# Shaping a minibinder for a Clavibacter dehydrogenase

The target is a 3-hydroxyacyl-CoA dehydrogenase family protein from *Clavibacter michiganensis*, possibly a single domain of it. The site is mostly helical, with exposed nonpolar side chains, some charged ones and a few adjoining loops.

Target sequence: MLPIVMQRERSGYVLNTMLAPFMRAAAELLMGGYADVETIDATWRTATGSPYGPFQIYDAIGLRNSYATARMSADPKVRAWAEYLHENYVRHGRTGIETGEGFYRYPSA

The starting binder, with 65 residues and three helices: SDFEEIDRLWEQAKEAAIEFIKAPGSEALKQKMRSIMEKILELMKKILKEHGVDQFEELRKLLFN

Predicted complex (target, then binder):
Amino acid sequence: MLPIVMQRERSGYVLNTMLAPFMRAAAELLMGGYADVETIDATWRTATGSPYGPFQIYDAIGLRNSYATARMSADPKVRAWAEYLHENYVRHGRTGIETGEGFYRYPSA
Amino acid sequence: SDFEEIDRLWEQAKEAAIEFIKAPGSEALKQKMRSIMEKILELMKKILKEHGVDQFEELRKLLFN
């Protein structure tokens, strides 16, 4: 039914819309050369008190999903991020926690 | 809209993060970032409530402590 589908799609839309700028901000900091992955994550953890920074979150979400979304963007900066993810992570099977490696390594122990 | 406002707040948080990365000992910049993040959290709660999305606590744990 259309209303049921819209509720489910609306839920995903709401979450993605609120989180996309956060994840994009992290990508821009990294690609802009402001700091490395670990420093950016430490900055956000320090400011928020969260146990996780944005690149830890990328690894939890999975880099294949992030790549798939980013490559379809009309914004060339976002497509550049998609290429970064592909060349450095996705094509090498480094897609996050699910594969034991993404931006970080996750030992199988 | 609330979505436009949360996008502006995330942009402000990014700019504050850039400043903090350049001056990591600054308590003033740390508090600036925390203030912005608190505003983001409150707006997220409002948006999720308005749209009937029951995932605020999970989102809060992911982004905040």

Plausible as they may look, all structures and binding effects here are predicted, not measured. Each candidate is compared with the parent sequence, meaning the best design up to that point.

## The binder's tail and first helix

The first candidate carries Phe64→Met, and this form is predicted to perform better against the target than the parent sequence. Both side chains rest on target Thr48 from the binder's tail. With methionine, neighboring Asn65 adds a backbone hydrogen bond to Thr48, so a flexible side chain may let the tail settle closer. Binder Ala17 also reaches target Trp44, while binder Met37 loses it. Met64 is carried forward.

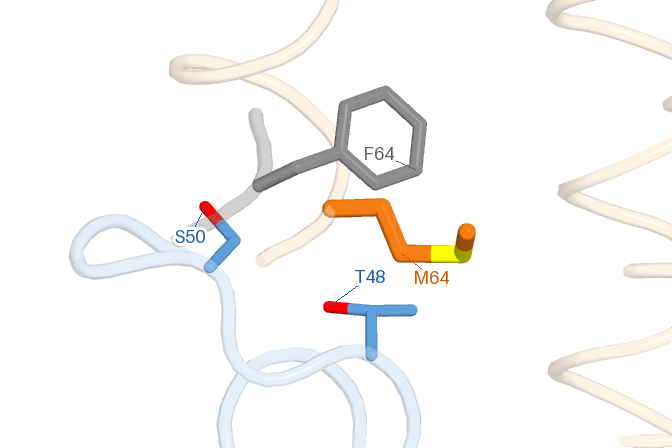
Phe64→Met beside target Thr48 and Ser50, with the old side chain in gray, the new one in orange and target residues in blue. The close-ups each come from a single predicted structure, whose polar contacts are dashed; the discussion ignores those that don't recur across predictions.

In the variant combining Ile6→Leu and Phe20→Leu, predicted recognition of the target is better. Position 6 still lies against target Met18, while position 20 keeps target Thr43 and trades Thr46 for Ala47. Binder Lys30 picks up Thr46, and Met37 replaces Ala17 against target Trp44. The smaller residue at 20 may suit this patch of short side chains, but neither replacement is tested alone. Both are kept.

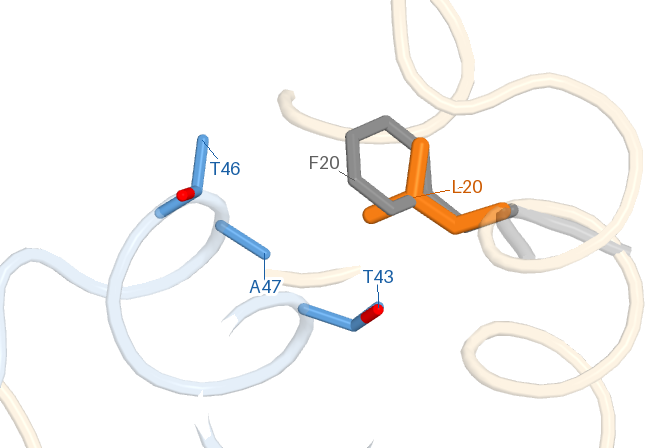
Phe20→Leu with target Thr43, Thr46 and Ala47.

## Along the third helix

With Lys61→Arg in place, the binder matches the parent sequence in the predictions. Either side chain only grazes target Ser50 and Pro51, and the positive charge is preserved. Binder Leu20 slips off target Ala47 at no evident cost. Lys61 stays.

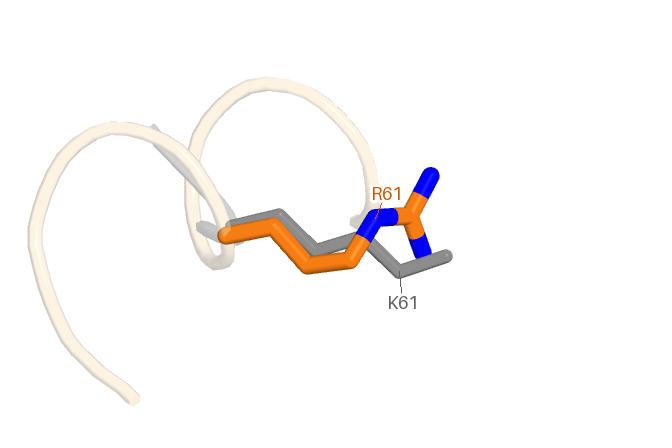
Lys61→Arg, with no target residue near enough to draw.

With Lys61→Gln, modelled association with the target seems to hold. Glutamine skims the same target loop, which suggests that the charge here matters little. The parent sequence is unchanged.

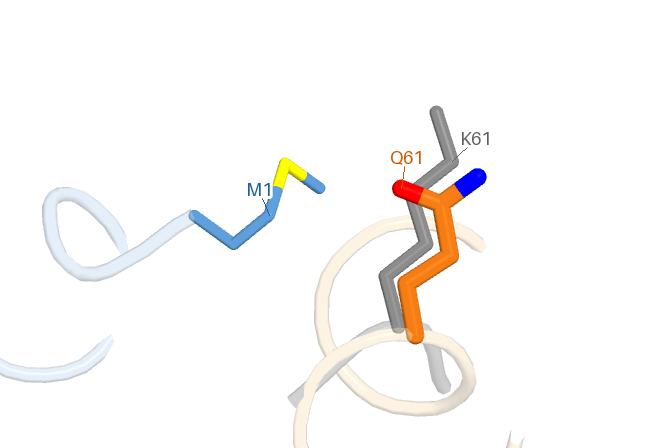
Lys61→Gln with target Met1.

The Leu59→Trp form is predicted to perform worse than the parent sequence. Leucine meets target Leu19. Tryptophan keeps that contact and adds target Leu15, which binder Gln55 now reaches too. However, binder Phe3 loses target Met18, and binder Trp10 loses its hydrogen bond to that residue's backbone. The bulky ring may gain local contact by unsettling the first helix, and it is dropped.

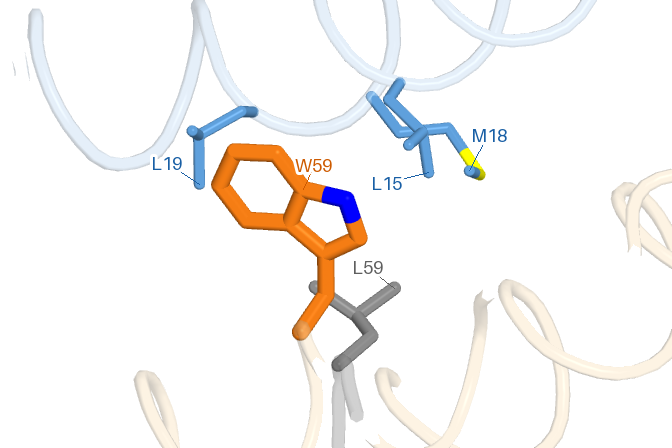
Leu59→Trp among target Leu15, Met18 and Leu19.

## From target Phe22 to Thr48

In the Trp10→Thr variant, computed recognition is poorer. Tryptophan, on the first helix, spans target Pro21, Phe22 and Trp44 and hydrogen-bonds to the Met18 backbone. Threonine retains only Pro21, probably leaving a nonpolar hollow unfilled. A salt bridge from binder Asp7 to target Arg24 and a contact from binder Ala17 to Trp44 appear, but do not compensate. Trp10 stays.

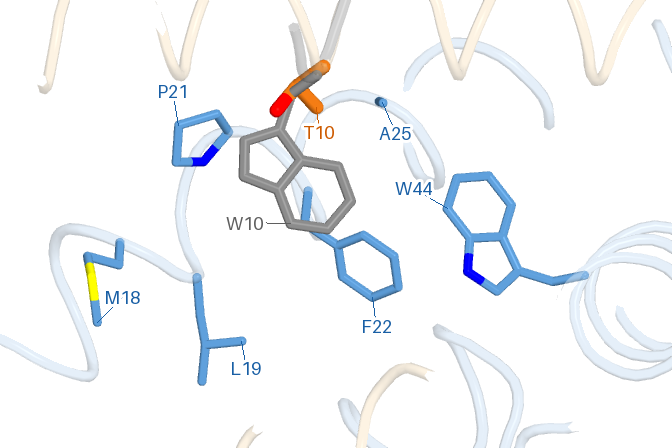
Trp10→Thr with target Met18, Leu19, Pro21, Phe22, Ala25 and Trp44.

With Met33→Leu and Gln55→Glu together, the binder is predicted to match the parent sequence. On the second helix, leucine covers target Trp44 and Ala47 as methionine does, preserving the nonpolar contact. Loop position 55 only brushes target Ser11 and Leu15, charged or not. Neither replacement is adopted.

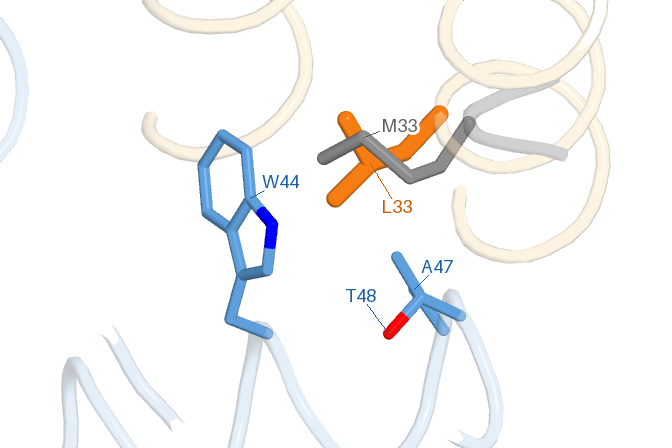
Met33→Leu against target Trp44, Ala47 and Thr48.

With Leu20→Ser and Arg34→Met, modelled association seems to deteriorate. Serine gives up target Ala47 and hardly reaches Thr43. Methionine leans on target Thr48 but cannot supply arginine's hydrogen bond to the Ala47 backbone. Although binder Ala13 and Met33 gain contacts, Lys30 leaves target Thr46, and both Met64 and Asn65 let go of Thr48. Either replacement could be responsible, and both are discarded.

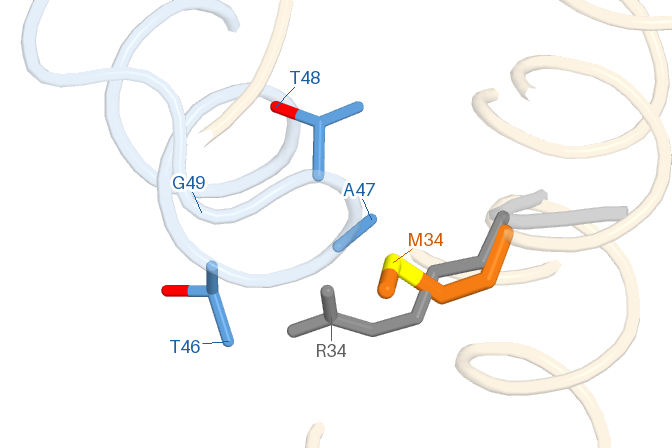
Arg34→Met with target Thr46, Ala47, Thr48 and Gly49.

## Around target Met18 and Gly49

The Leu48→Met form performs on a par with the parent sequence in the predictions. This second-helix position keeps target Met18 and now extends to Leu15, while binder Ala17 regains target Trp44. The added contact brings no clear benefit, so either nonpolar side chain appears adequate. Leu48 remains.

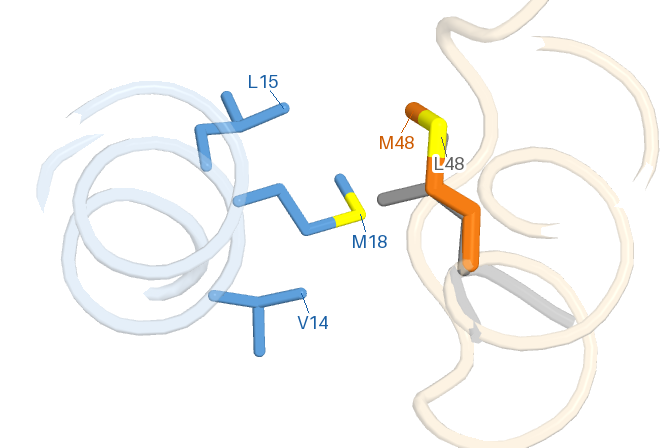
Leu48→Met near target Val14, Leu15 and Met18.

In the Met44→Val variant, predicted recognition is poorer. Valine still touches target Met18, but farther away binder Leu20 loses target Ala47 and binder Lys30 loses target Thr46. Short, branched valine is less favorable in helices and may fill this space less well, though the contacts alone do not settle the cause. Met44 is retained.

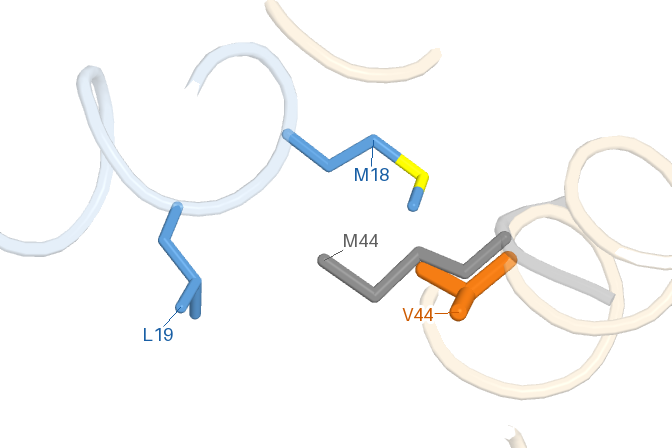
Met44→Val beside target Met18 and Leu19.

With Asn65→Arg in place, the binder is expected to match the parent sequence. The terminal residue loses its contact with target Gly49 but keeps the hydrogen bond to Thr48. That bond joins two backbones, which may explain the tolerance for such a different side chain. Asn65 stays.

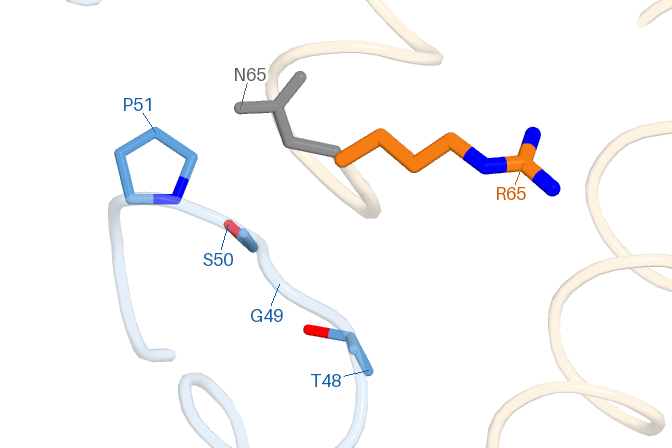
Asn65→Arg with target Thr48, Gly49, Ser50 and Pro51.

## Around target Pro21

With Trp10→Phe, modelled association seems to improve. Phenylalanine keeps target Pro21 and Phe22 while giving up Trp44 and the hydrogen bond to Met18. Binder Ala17 now meets Trp44, binder Leu62 reaches target Leu19, and binder Leu20 leaves target Ala47. Threonine also lacks the hydrogen bond but fares worse, so the important feature is probably a ring that covers both Pro21 and Phe22. The smaller ring may simply fit more comfortably. Phe10 joins the parent sequence.

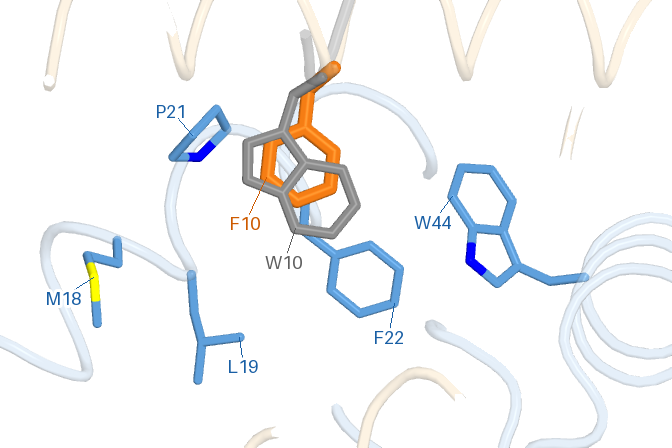
Trp10→Phe with target Met18, Leu19, Pro21, Phe22 and Trp44.

The form carrying Asp7→Glu and Lys61→Arg is predicted to perform on a par with the parent sequence. Glutamate preserves the first helix's salt bridge to target Arg24, and its longer chain also touches Pro21. Arginine again just skirts target Ser50 and Pro51. Both replacements conserve charge, and neither is kept.

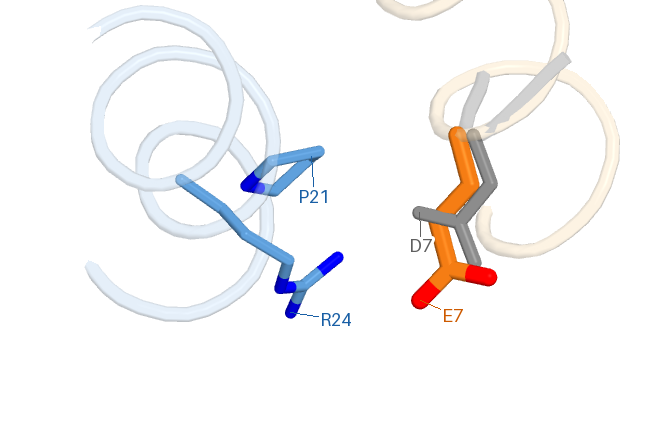
Asp7→Glu with target Pro21 and Arg24.

## The target's Ser50 loop and the binder's second helix

When Lys61→Arg is tried alone on the Phe10 parent sequence, computed recognition is intact. Contact with target Ser50 and Pro51 remains marginal, as expected for a position at the rim of the interface. Lysine stays.

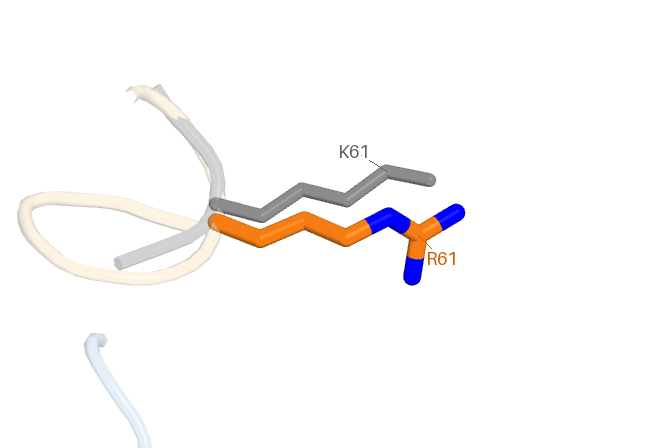
Lys61→Arg, with no target residue within drawing range.

With Leu62→Arg in place, the binder underperforms the parent sequence in the predictions. Leucine sits against target Leu19 and Ile57. Arginine loses both, keeping only the backbone hydrogen bond to target Ser50. A charged group is probably a poor partner for this greasy patch, and Leu62 is retained.

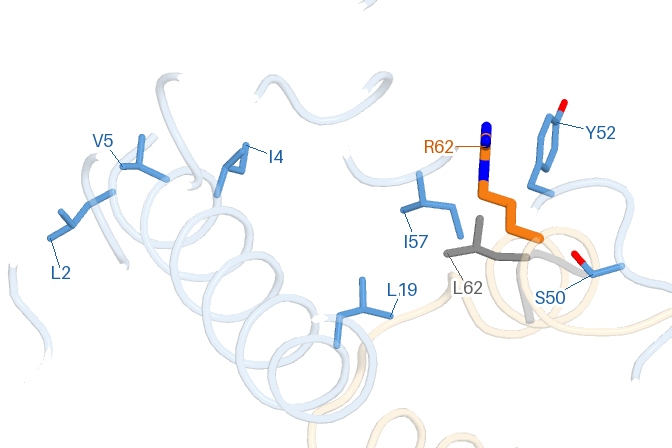
Leu62→Arg with target Leu2, Ile4, Val5, Leu19, Ser50, Tyr52 and Ile57.

With Leu29→Lys in the binder's second helix, modelled association seems to improve. Neither side chain makes steady contact with the target. Elsewhere, binder Val53 gains target Val14, and binder Leu62 exchanges target Leu19 for Tyr52. Lysine may suit a water-facing position better, but the contacts offer no direct explanation. Lys29 is carried forward.

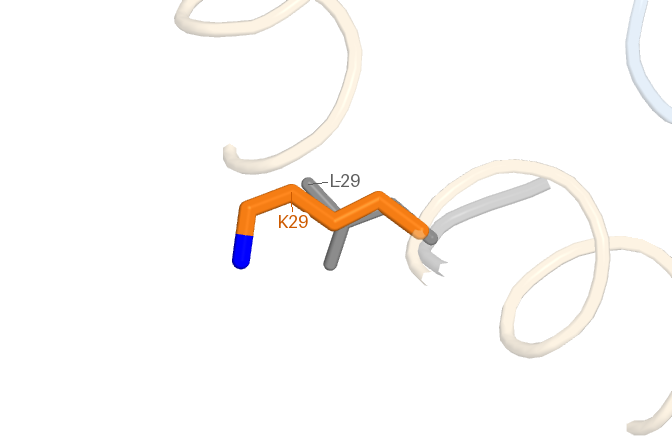
Binder Leu29→Lys, with no target residue close enough to show.

## The whole interface

The best design overall carries Ile6→Leu, Trp10→Phe, Phe20→Leu, Leu29→Lys and Phe64→Met. It is predicted to be far better than the starting binder, and its interface is modelled with confidence.

Final sequence: SDFEELDRLFEQAKEAAIELIKAPGSEAKKQKMRSIMEKILELMKKILKEHGVDQFEELRKLLMN

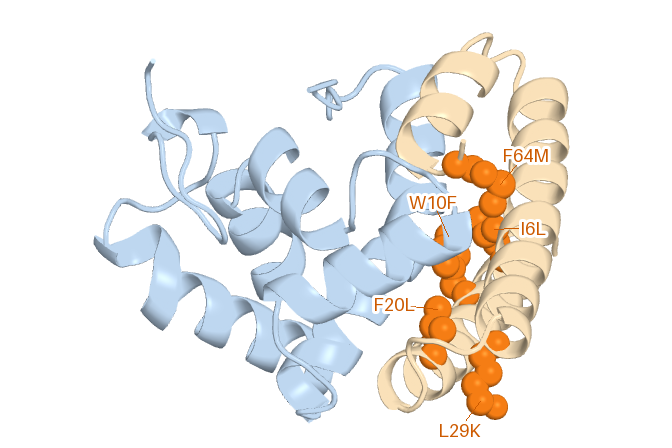
The final complex, with the target in pale blue, the binder in pale orange and side chains that differ from the start as orange spheres.

## What this target wants

The predictions favor broad nonpolar coverage with well-sized side chains. Target Met18 is surrounded by binder Phe3, Leu6, Met44, Ile47 and Leu48. Target Pro21 and Phe22 favor an aromatic ring at binder position 10, with phenylalanine ahead of tryptophan. Binder Leu59 and Leu63 cover target Leu19, Leu62 covers target Ile57, and Ala17, Met33 and Met37 cover target Trp44.

Near target Thr43 to Thr48, the favored design has leucine at 20, an arginine at 34 that hydrogen-bonds to the target backbone, and methionine at 64 beside the tail's own backbone hydrogen bond. Binder Lys14 pairs with target Glu28, though that position is untested. Positions 61 and 65 tolerate the polar alternatives tried, and lysine is preferred to leucine at 29, away from the target.

The predictions argue against a small polar residue at 10, valine at 44, tryptophan at 59, arginine at 62, and serine at 20 combined with methionine at 34. A replacement that adds contacts is not necessarily favored, and its effect on the rest of the interface deserves as much attention as its immediate neighbors.